Mutating a nanobody against a Gloeobacterales transcriptional regulator

The target was a transcriptional regulator from Gloeobacterales, or possibly one domain of it: MPFPRSRSRPPKLRLPLVLNREECEVLGCALEQAIAEAAPGSDELALLYTLLRKTERIGRKFADEATRWGTDDLGDD

The starting nanobody, numbered sequentially along its chain, was: QVQLQESGGGLVQAGGSLRLSCAASGRILIIFIMGWYRQAPGKERELVATIGNFGVTKYADSVRGRFTIARDNAKNTVYLQMNSLNPEDTAVYYCNADATPEGAEGYSPYWGQGTQVTVSS

The two are predicted to dock like this:
Amino acid sequence: MPFPRSRSRPPKLRLPLVLNREECEVLGCALEQAIAEAAPGSDELALLYTLLRKTERIGRKFADEATRWGTDDLGDD
Amino acid sequence: QVQLQESGGGLVQAGGSLRLSCAASGRILIIFIMGWYRQAPGKERELVATIGNFGVTKYADSVRGRFTIARDNAKNTVYLQMNSLNPEDTAVYYCNADATPEGAEGYSPYWGQGTQVTVSS
């Protein structure tokens, strides 16, 4: 379920979240712990999965950046 | 869509070990959590173990210390190492995942067809 909003307001503002590698790992783990406690099919679980997807996407960028810094010889996964 | 295929089930003597595998295939955006449930005849399906994308695990009390779940995110595959098996572990084991296929919004649960594990005394 989306967040409630006033009918007289402009569309919701979206702002970026900037994380380093360690912050991303900690956040991902914390989200997964919360997911384990959330009720199946709940709006809370859906939002937690949305957050986890965003966190996982950020995490992939660290692997991509490592590849660009010339680690291809050791594995390009 | 997302398909789950289990393998590794079979017949084993009490005290023995088995390793189950479950591979997810299809057009997959993300798999949030993968895991194993089991159902013995005449009983309700019960959680065995789950593992998240970042490695957080959960185990049923009845299998803690004997079973280990692991996940290979690159292969979209989850493994269940089952040690010190006893006849009470006899069940159909089902792979389960909450995932989002490419092009979809939200998430859906997915289930495999199940694999039989039989532990003889």

All structures and binding outcomes were computed, and none was measured in an experiment.

The predicted affinity of the Ile30Lys mutant came out far behind that of the starting nanobody, which served as the baseline. Ile30, in the binder's CDR1 loop, had rested against target Arg53 and Glu56. The mutant could not be placed reliably on the target, so its contacts were unknown. Lysine might have paired with the glutamate, but it would also have brought positive charge near the arginine and removed a branched nonpolar surface. The mutation was discarded.

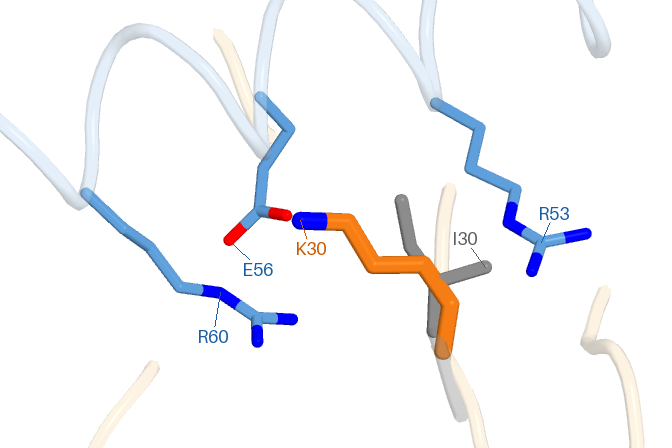
Ile30Lys is laid onto the baseline pose, with the old side chain in gray, the new one in orange, and target Arg53, Glu56 and Arg60 in blue. Here and below, any dashes link polar atoms that lie close in one sampled model; only those that persist from model to model count as bonds in the text.

When the binder took on Phe54Leu/Asp98Glu, its predicted engagement with the target was severely impaired. Phe54 in CDR2 had lain among the target's helical residues Glu25, Gly28, Cys29, Glu32, Leu52, Thr55 and Glu56, while Asp98 in CDR3 had hydrogen-bonded to target Tyr49. No trustworthy pose emerged for the mutant. Leucine may have filled the ring's broad site poorly, although the effects of the two mutations could not be separated.

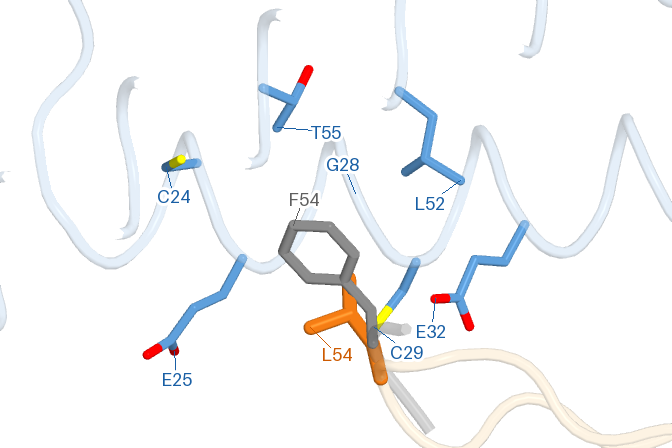
Phe54Leu is shown with target Cys24, Glu25, Gly28, Cys29, Glu32, Leu52 and Thr55.

Engineered into the baseline, Gly55Tyr left predicted binding about the same. The backbone of this CDR2 glycine had hydrogen-bonded to target Glu32, whereas the tyrosine only grazed that residue. The position apparently had room for a large side chain but offered it little to hold, and glycine was retained.

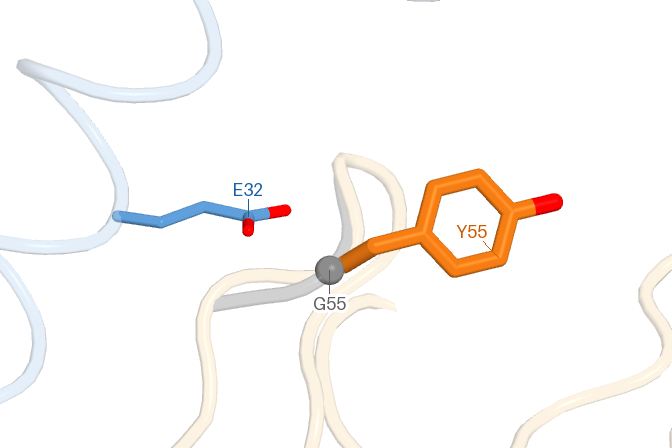
Gly55Tyr is shown beside target Glu32.

For Phe54Arg/Glu105Asp, the computed verdict was an impaired binder. Arg54 formed salt bridges with target Glu25, Glu32 and Glu56. In CDR3, where Glu105 had made no lasting contact, Asp105 paired with target Arg53, and binder Lys58 also reached target Ala36. However, the ring's packing against target Leu52 and Thr55 disappeared, as did contacts made by binder Gly55, Val56 and Tyr107. Charged groups must give up bound water to pair, so the new bridges may have repaid less than the lost packing cost.

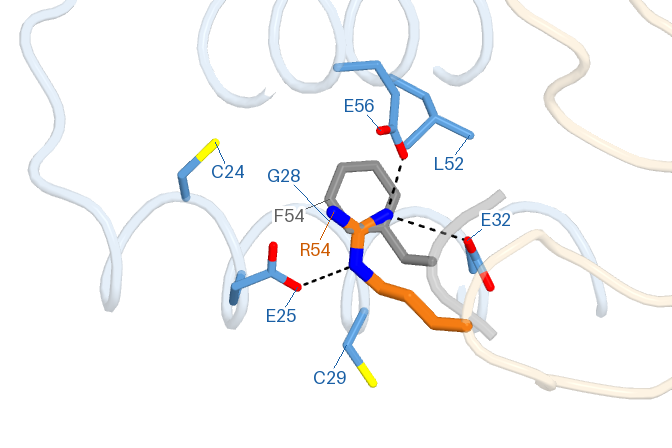
Phe54Arg is shown with nearby target residues, including Glu25, Glu32, Leu52 and Glu56.

Predicted affinity after Phe54Gln was reduced. Glutamine kept the backbone hydrogen bond to target Glu32 and still touched Gly28, Cys29 and Glu32, but it no longer met target Glu25, Leu52, Thr55 or Glu56. Binder Val56 also parted from target Cys29. Because this mutation was made alone, it suggested that the broad nonpolar face of the ring mattered in its own right.

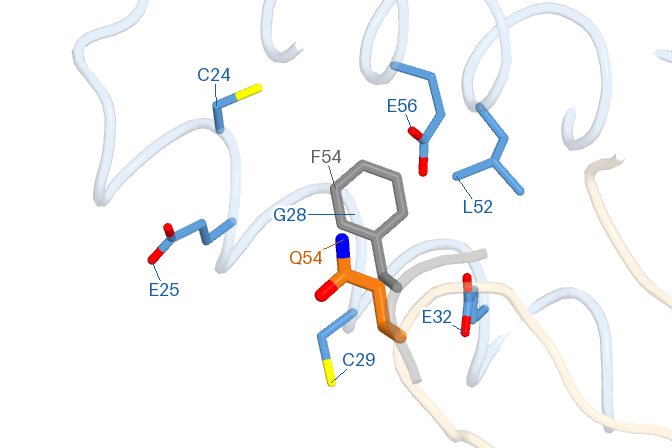
Phe54Gln is shown with nearby target residues, including Gly28, Cys29, Glu32 and Leu52.

Relative to the baseline, Phe54Arg/Val56Thr made the nanobody a poorer predicted binder. Arg54 bridged to target Glu25 and Glu56 but again missed Leu52 and Thr55. In CDR2, Val56 had touched target Cys29, Glu32 and Gln33; threonine gave up Cys29 and added a hydrogen bond to Glu32. Extra polar bonds once more seemed an inadequate exchange for nonpolar contact.

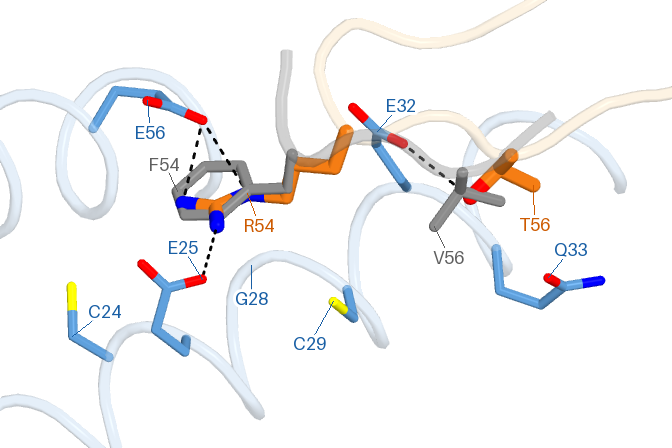
Phe54Arg/Val56Thr is shown with target residues including Glu25, Cys29, Glu32, Gln33 and Glu56.

The modelled affinity of Phe32Met/Gly52Tyr fell behind the baseline. Phe32 in CDR1 had leaned on target Tyr49, Leu52 and Arg53, and Gly52 in CDR2 had only brushed target Glu32. The mutant's placement was too uncertain to interpret. Exchanging a rigid ring for a flexible chain could have loosened the fit, or the added tyrosine could have crowded CDR2.

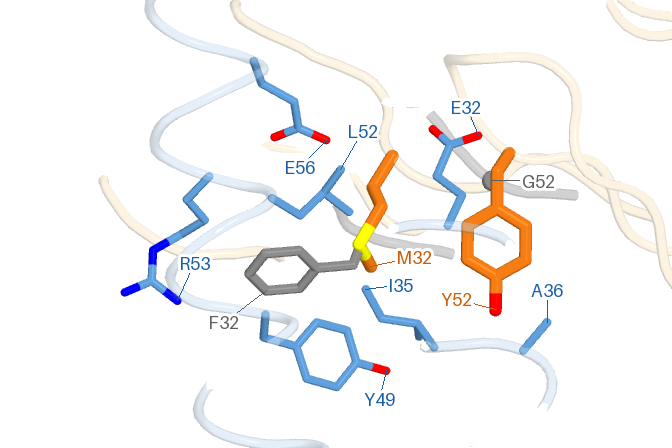
Phe32Met/Gly52Tyr is shown with target residues including Glu32, Ile35, Tyr49, Leu52 and Arg53.

With Phe54Lys/Asp98Tyr, the binder was expected to engage the target much more weakly. The mutations removed both the CDR2 ring and the CDR3 carboxylate beside target Tyr49, and no dependable complex was obtained. A flexible, charged lysine was plausibly a poor substitute for phenylalanine despite the surrounding target glutamates, but the bulky Tyr98 may have contributed too.

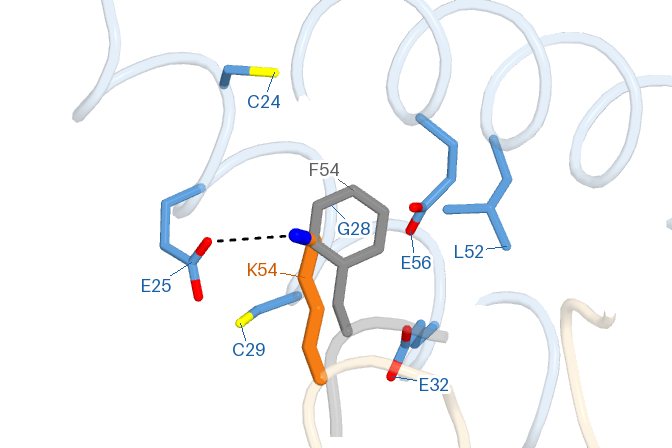
Phe54Lys is shown with target residues including Glu25, Glu32, Leu52 and Glu56.

Introduced into the baseline, Phe54Leu/Tyr107Asn greatly loosened predicted binding. Tyr107 in CDR3 had lain against target Leu45, Ala46 and Tyr49, so this mutant lost aromatic rings from separate parts of the interface. Its own contacts could not be established. Both mutants containing Leu54 had fared very badly, which cast suspicion on leucine, though neither tested it alone.

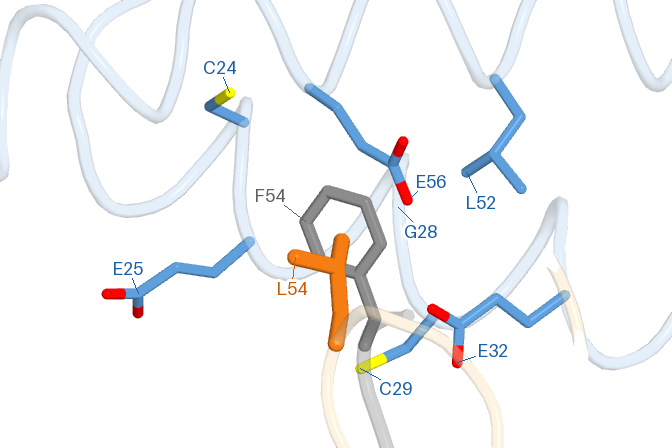
Phe54Leu is shown with target residues including Gly28, Cys29, Glu32, Leu52 and Glu56.

The prediction for Asp98Asn was a roughly equivalent binder. The neutral amide preserved the hydrogen bond to target Tyr49, suggesting that a negative charge was unnecessary there. Binder Asn53 gained a hydrogen bond to target Glu56, while binder Gly55 lost its bond to target Glu32 and Tyr107 drew away from target Leu45 and Ala46. These changes may have offset one another, and the starting nanobody remained the baseline.

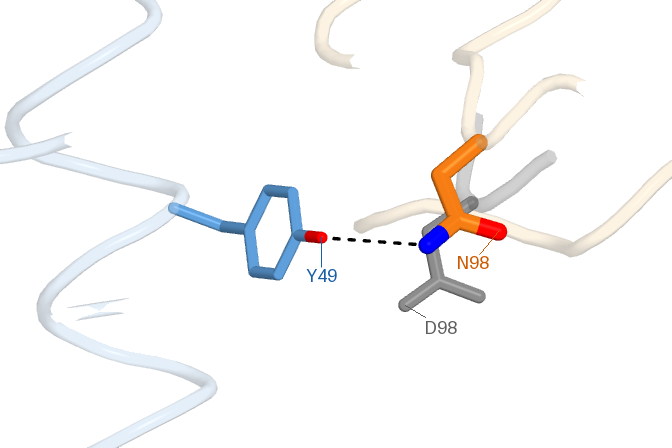
Asp98Asn is shown beside target Tyr49.

Computed affinity after Gly52Leu was sharply reduced. The glycine had made only glancing contact with target Glu32, and the mutant had no reliable pose, so the contacts did not explain the loss. Glycine fits tight spaces and permits unusual backbone angles. A large side chain here may have disturbed binder residues 53 to 56, whose backbone held target Glu32, an idea also consistent with the earlier Tyr52 mutant.

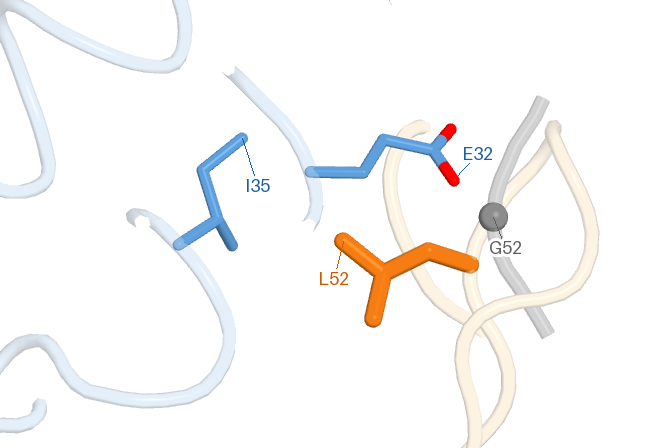
Gly52Leu is shown with target Glu32 and Ile35.

Compared with the baseline, Val56Ile gave a poorer binder in the model. Isoleucine still touched target Glu32 and Gln33 but lost Cys29, and the backbone hydrogen bonds from binder positions 55 and 56 to target Glu32 disappeared. Lengthening a side chain that branches right beside the backbone may have nudged the loop out of position.

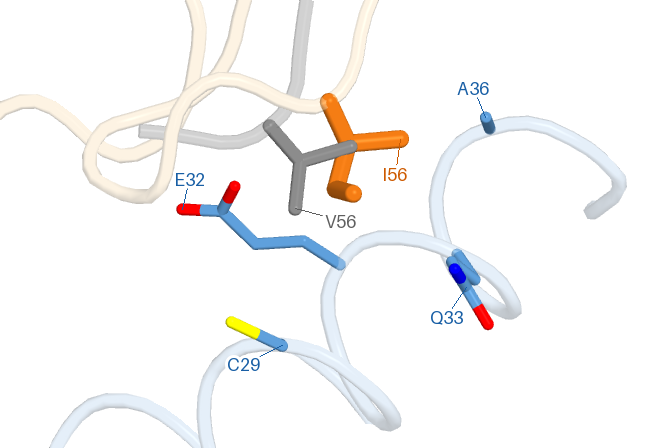
Val56Ile is shown with target Cys29, Glu32, Gln33 and Ala36.

The predicted affinity of Phe32Trp/Val56Phe came out ahead of the baseline. Trp32 retained contact with target Tyr49, Leu52 and Arg53 and extended to Glu56. Phe56 kept the backbone bond to target Glu32 that isoleucine had lost, and lay against target Glu32, Gln33 and Ala36, leaving Cys29. Binder Ile33 now met target Glu32 and Ile35, although Gly55 lost its backbone bond and Tyr107 left target Ala46. Larger flat rings probably covered the helical surface better, but neither mutation could be credited alone. Both were carried into the new baseline.

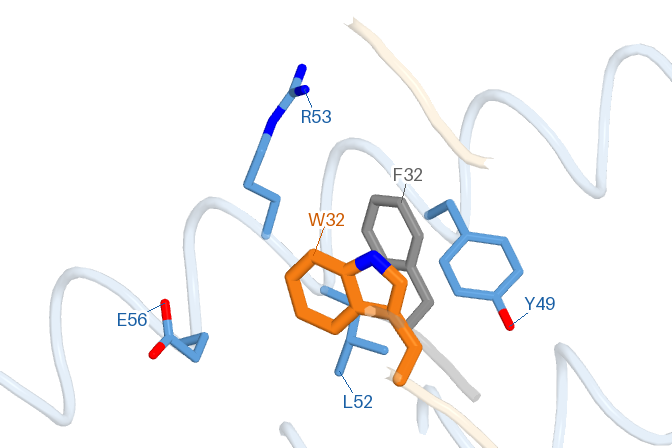
Phe32Trp is shown with target Tyr49, Leu52, Arg53 and Glu56.

When this baseline took on Ile33Trp, its expected engagement with the target was enhanced. The CDR1 tryptophan kept isoleucine's contacts with target Glu32 and Ile35 and added a hydrogen bond to target Tyr49. Binder Gly55 regained its backbone bond to target Glu32. In CDR3, Asp98 let go of target Tyr49 and Tyr107 of target Leu45. The indole ring seemed to suit this site because it combined a wide nonpolar face with a hydrogen-bond donor. Ile33Trp joined the baseline.

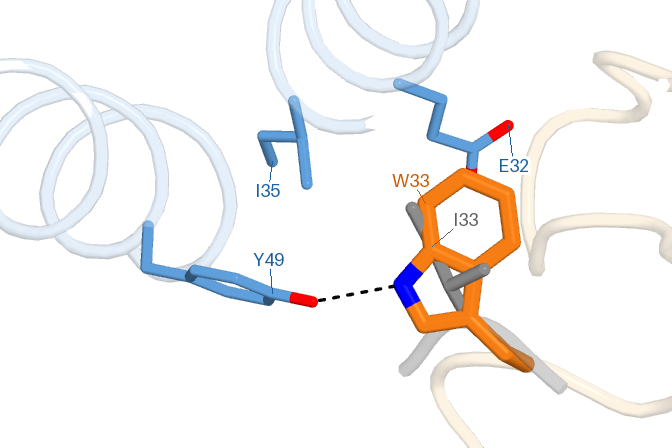
Ile33Trp is shown with target Glu32, Ile35 and Tyr49.

Built into the updated baseline, Trp33Phe/Phe54Thr loosened modelled binding by a wide margin. Phe33 touched target Glu32, Ile35 and Tyr49 but could not supply the indole's hydrogen bond. Thr54 made hydrogen bonds to target Glu32 and the backbone of Gly28 and Cys29, yet fell short of target Leu52, Thr55 and Glu56. Binder Gly55 and Phe56 also lost their backbone bonds to target Glu32. Either mutation could have been costly, and the new polar bonds evidently did not compensate.

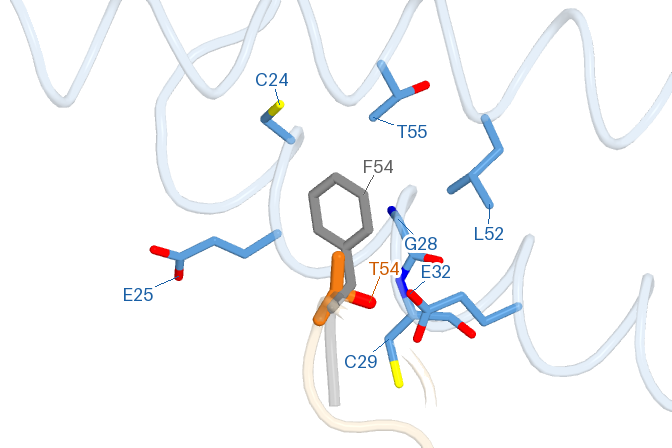
Phe54Thr is shown with target residues including Gly28, Cys29, Glu32, Leu52 and Thr55.

For Ile30Arg/Asn53Ile, the predicted result was a weaker binder. Ile30 had touched target Glu56; arginine added a salt bridge to it but also pressed close to the like-charged target Arg60. In CDR2, Ile53 preserved asparagine's backbone bond to target Glu32. Binder Trp33 gained packing against target Tyr49, and contact with target Cys29 passed from binder Phe54 to Phe56. Repulsion from target arginines would fit both this result and Ile30Lys, although Asn53Ile could have shared the blame. Neither mutation was kept.

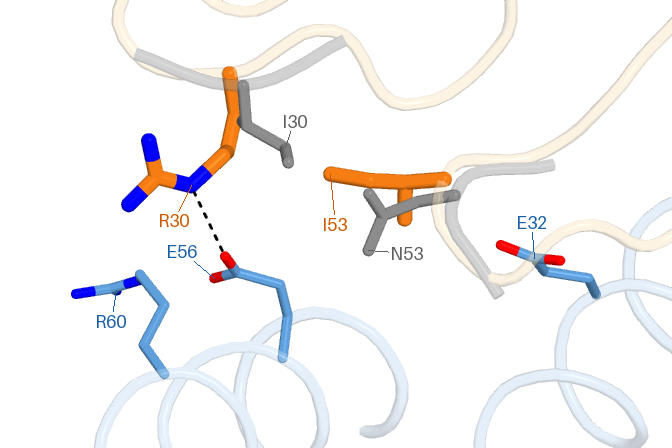
Ile30Arg/Asn53Ile is shown with target Glu32, Glu56 and Arg60.

Expected affinity after Phe56Asp/Tyr107Gly was greatly reduced. Phe56 had covered target Glu32, Gln33 and Ala36, and Tyr107 had rested on target Tyr49. The mutant yielded no convincing bound arrangement. Aspartate would have put negative charge beside target Glu32, while glycine removed a ring and probably made CDR3 more flexible, so either could have caused the decline.

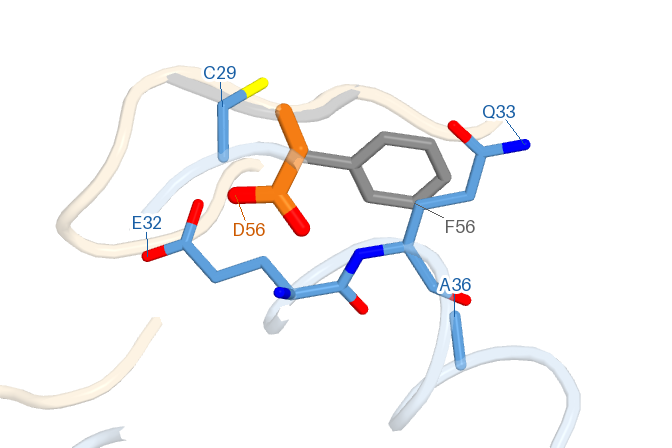
Phe56Asp is laid onto the baseline pose, with target Cys29, Glu32, Gln33 and Ala36.

The best design overall was Phe32Trp/Ile33Trp/Val56Phe. It was predicted to bind far better than the starting nanobody, with moderate confidence in the modelled interface. Its sequence was: QVQLQESGGGLVQAGGSLRLSCAASGRILIIWWMGWYRQAPGKERELVATIGNFGFTKYADSVRGRFTIARDNAKNTVYLQMNSLNPEDTAVYYCNADATPEGAEGYSPYWGQGTQVTVSS

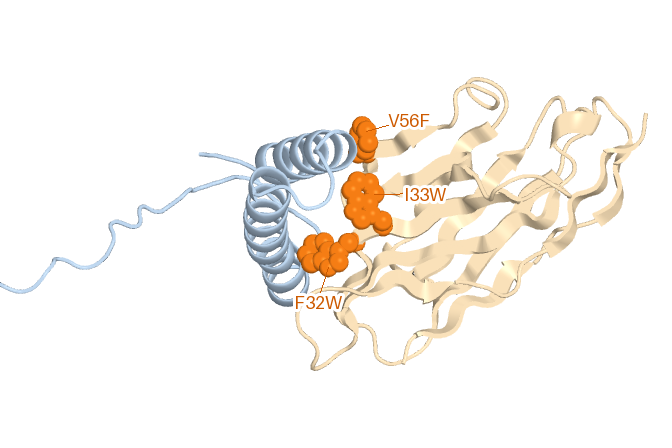
The final complex is shown with the target in pale blue, the binder in pale orange and the side chains that differ from the start as orange spheres.

The predictions favored a binder that laid aromatic side chains from CDR1 and CDR2 against the target's helices. Binder Phe54 spanned the surface from target Gly28 and Cys29 to Leu52, Thr55 and Glu56, and every mutant that replaced it fared worse. Tryptophan was favored at binder position 33, where it touched target Ile35 and hydrogen-bonded to Tyr49. Trp32 and Phe56 were favored as a pair, the former over target Leu52, Arg53 and Glu56 and the latter over target Glu32, Gln33 and Ala36. Around these rings, the preferred design kept the backbone of binder residues 53 to 56 bonded to target Glu32, along with a compact Gly52, a nonpolar Ile30, and Tyr107 against target Tyr49.

In the starting nanobody, Tyr55 and Asn98 were tolerated without predicted benefit. The models argued against bulk at binder position 52, positive charge at 30, and isoleucine or, less certainly, aspartate at 56. Above all, they disfavored trading the ring at position 54 for salt bridges or hydrogen bonds, even though target glutamates surrounded it.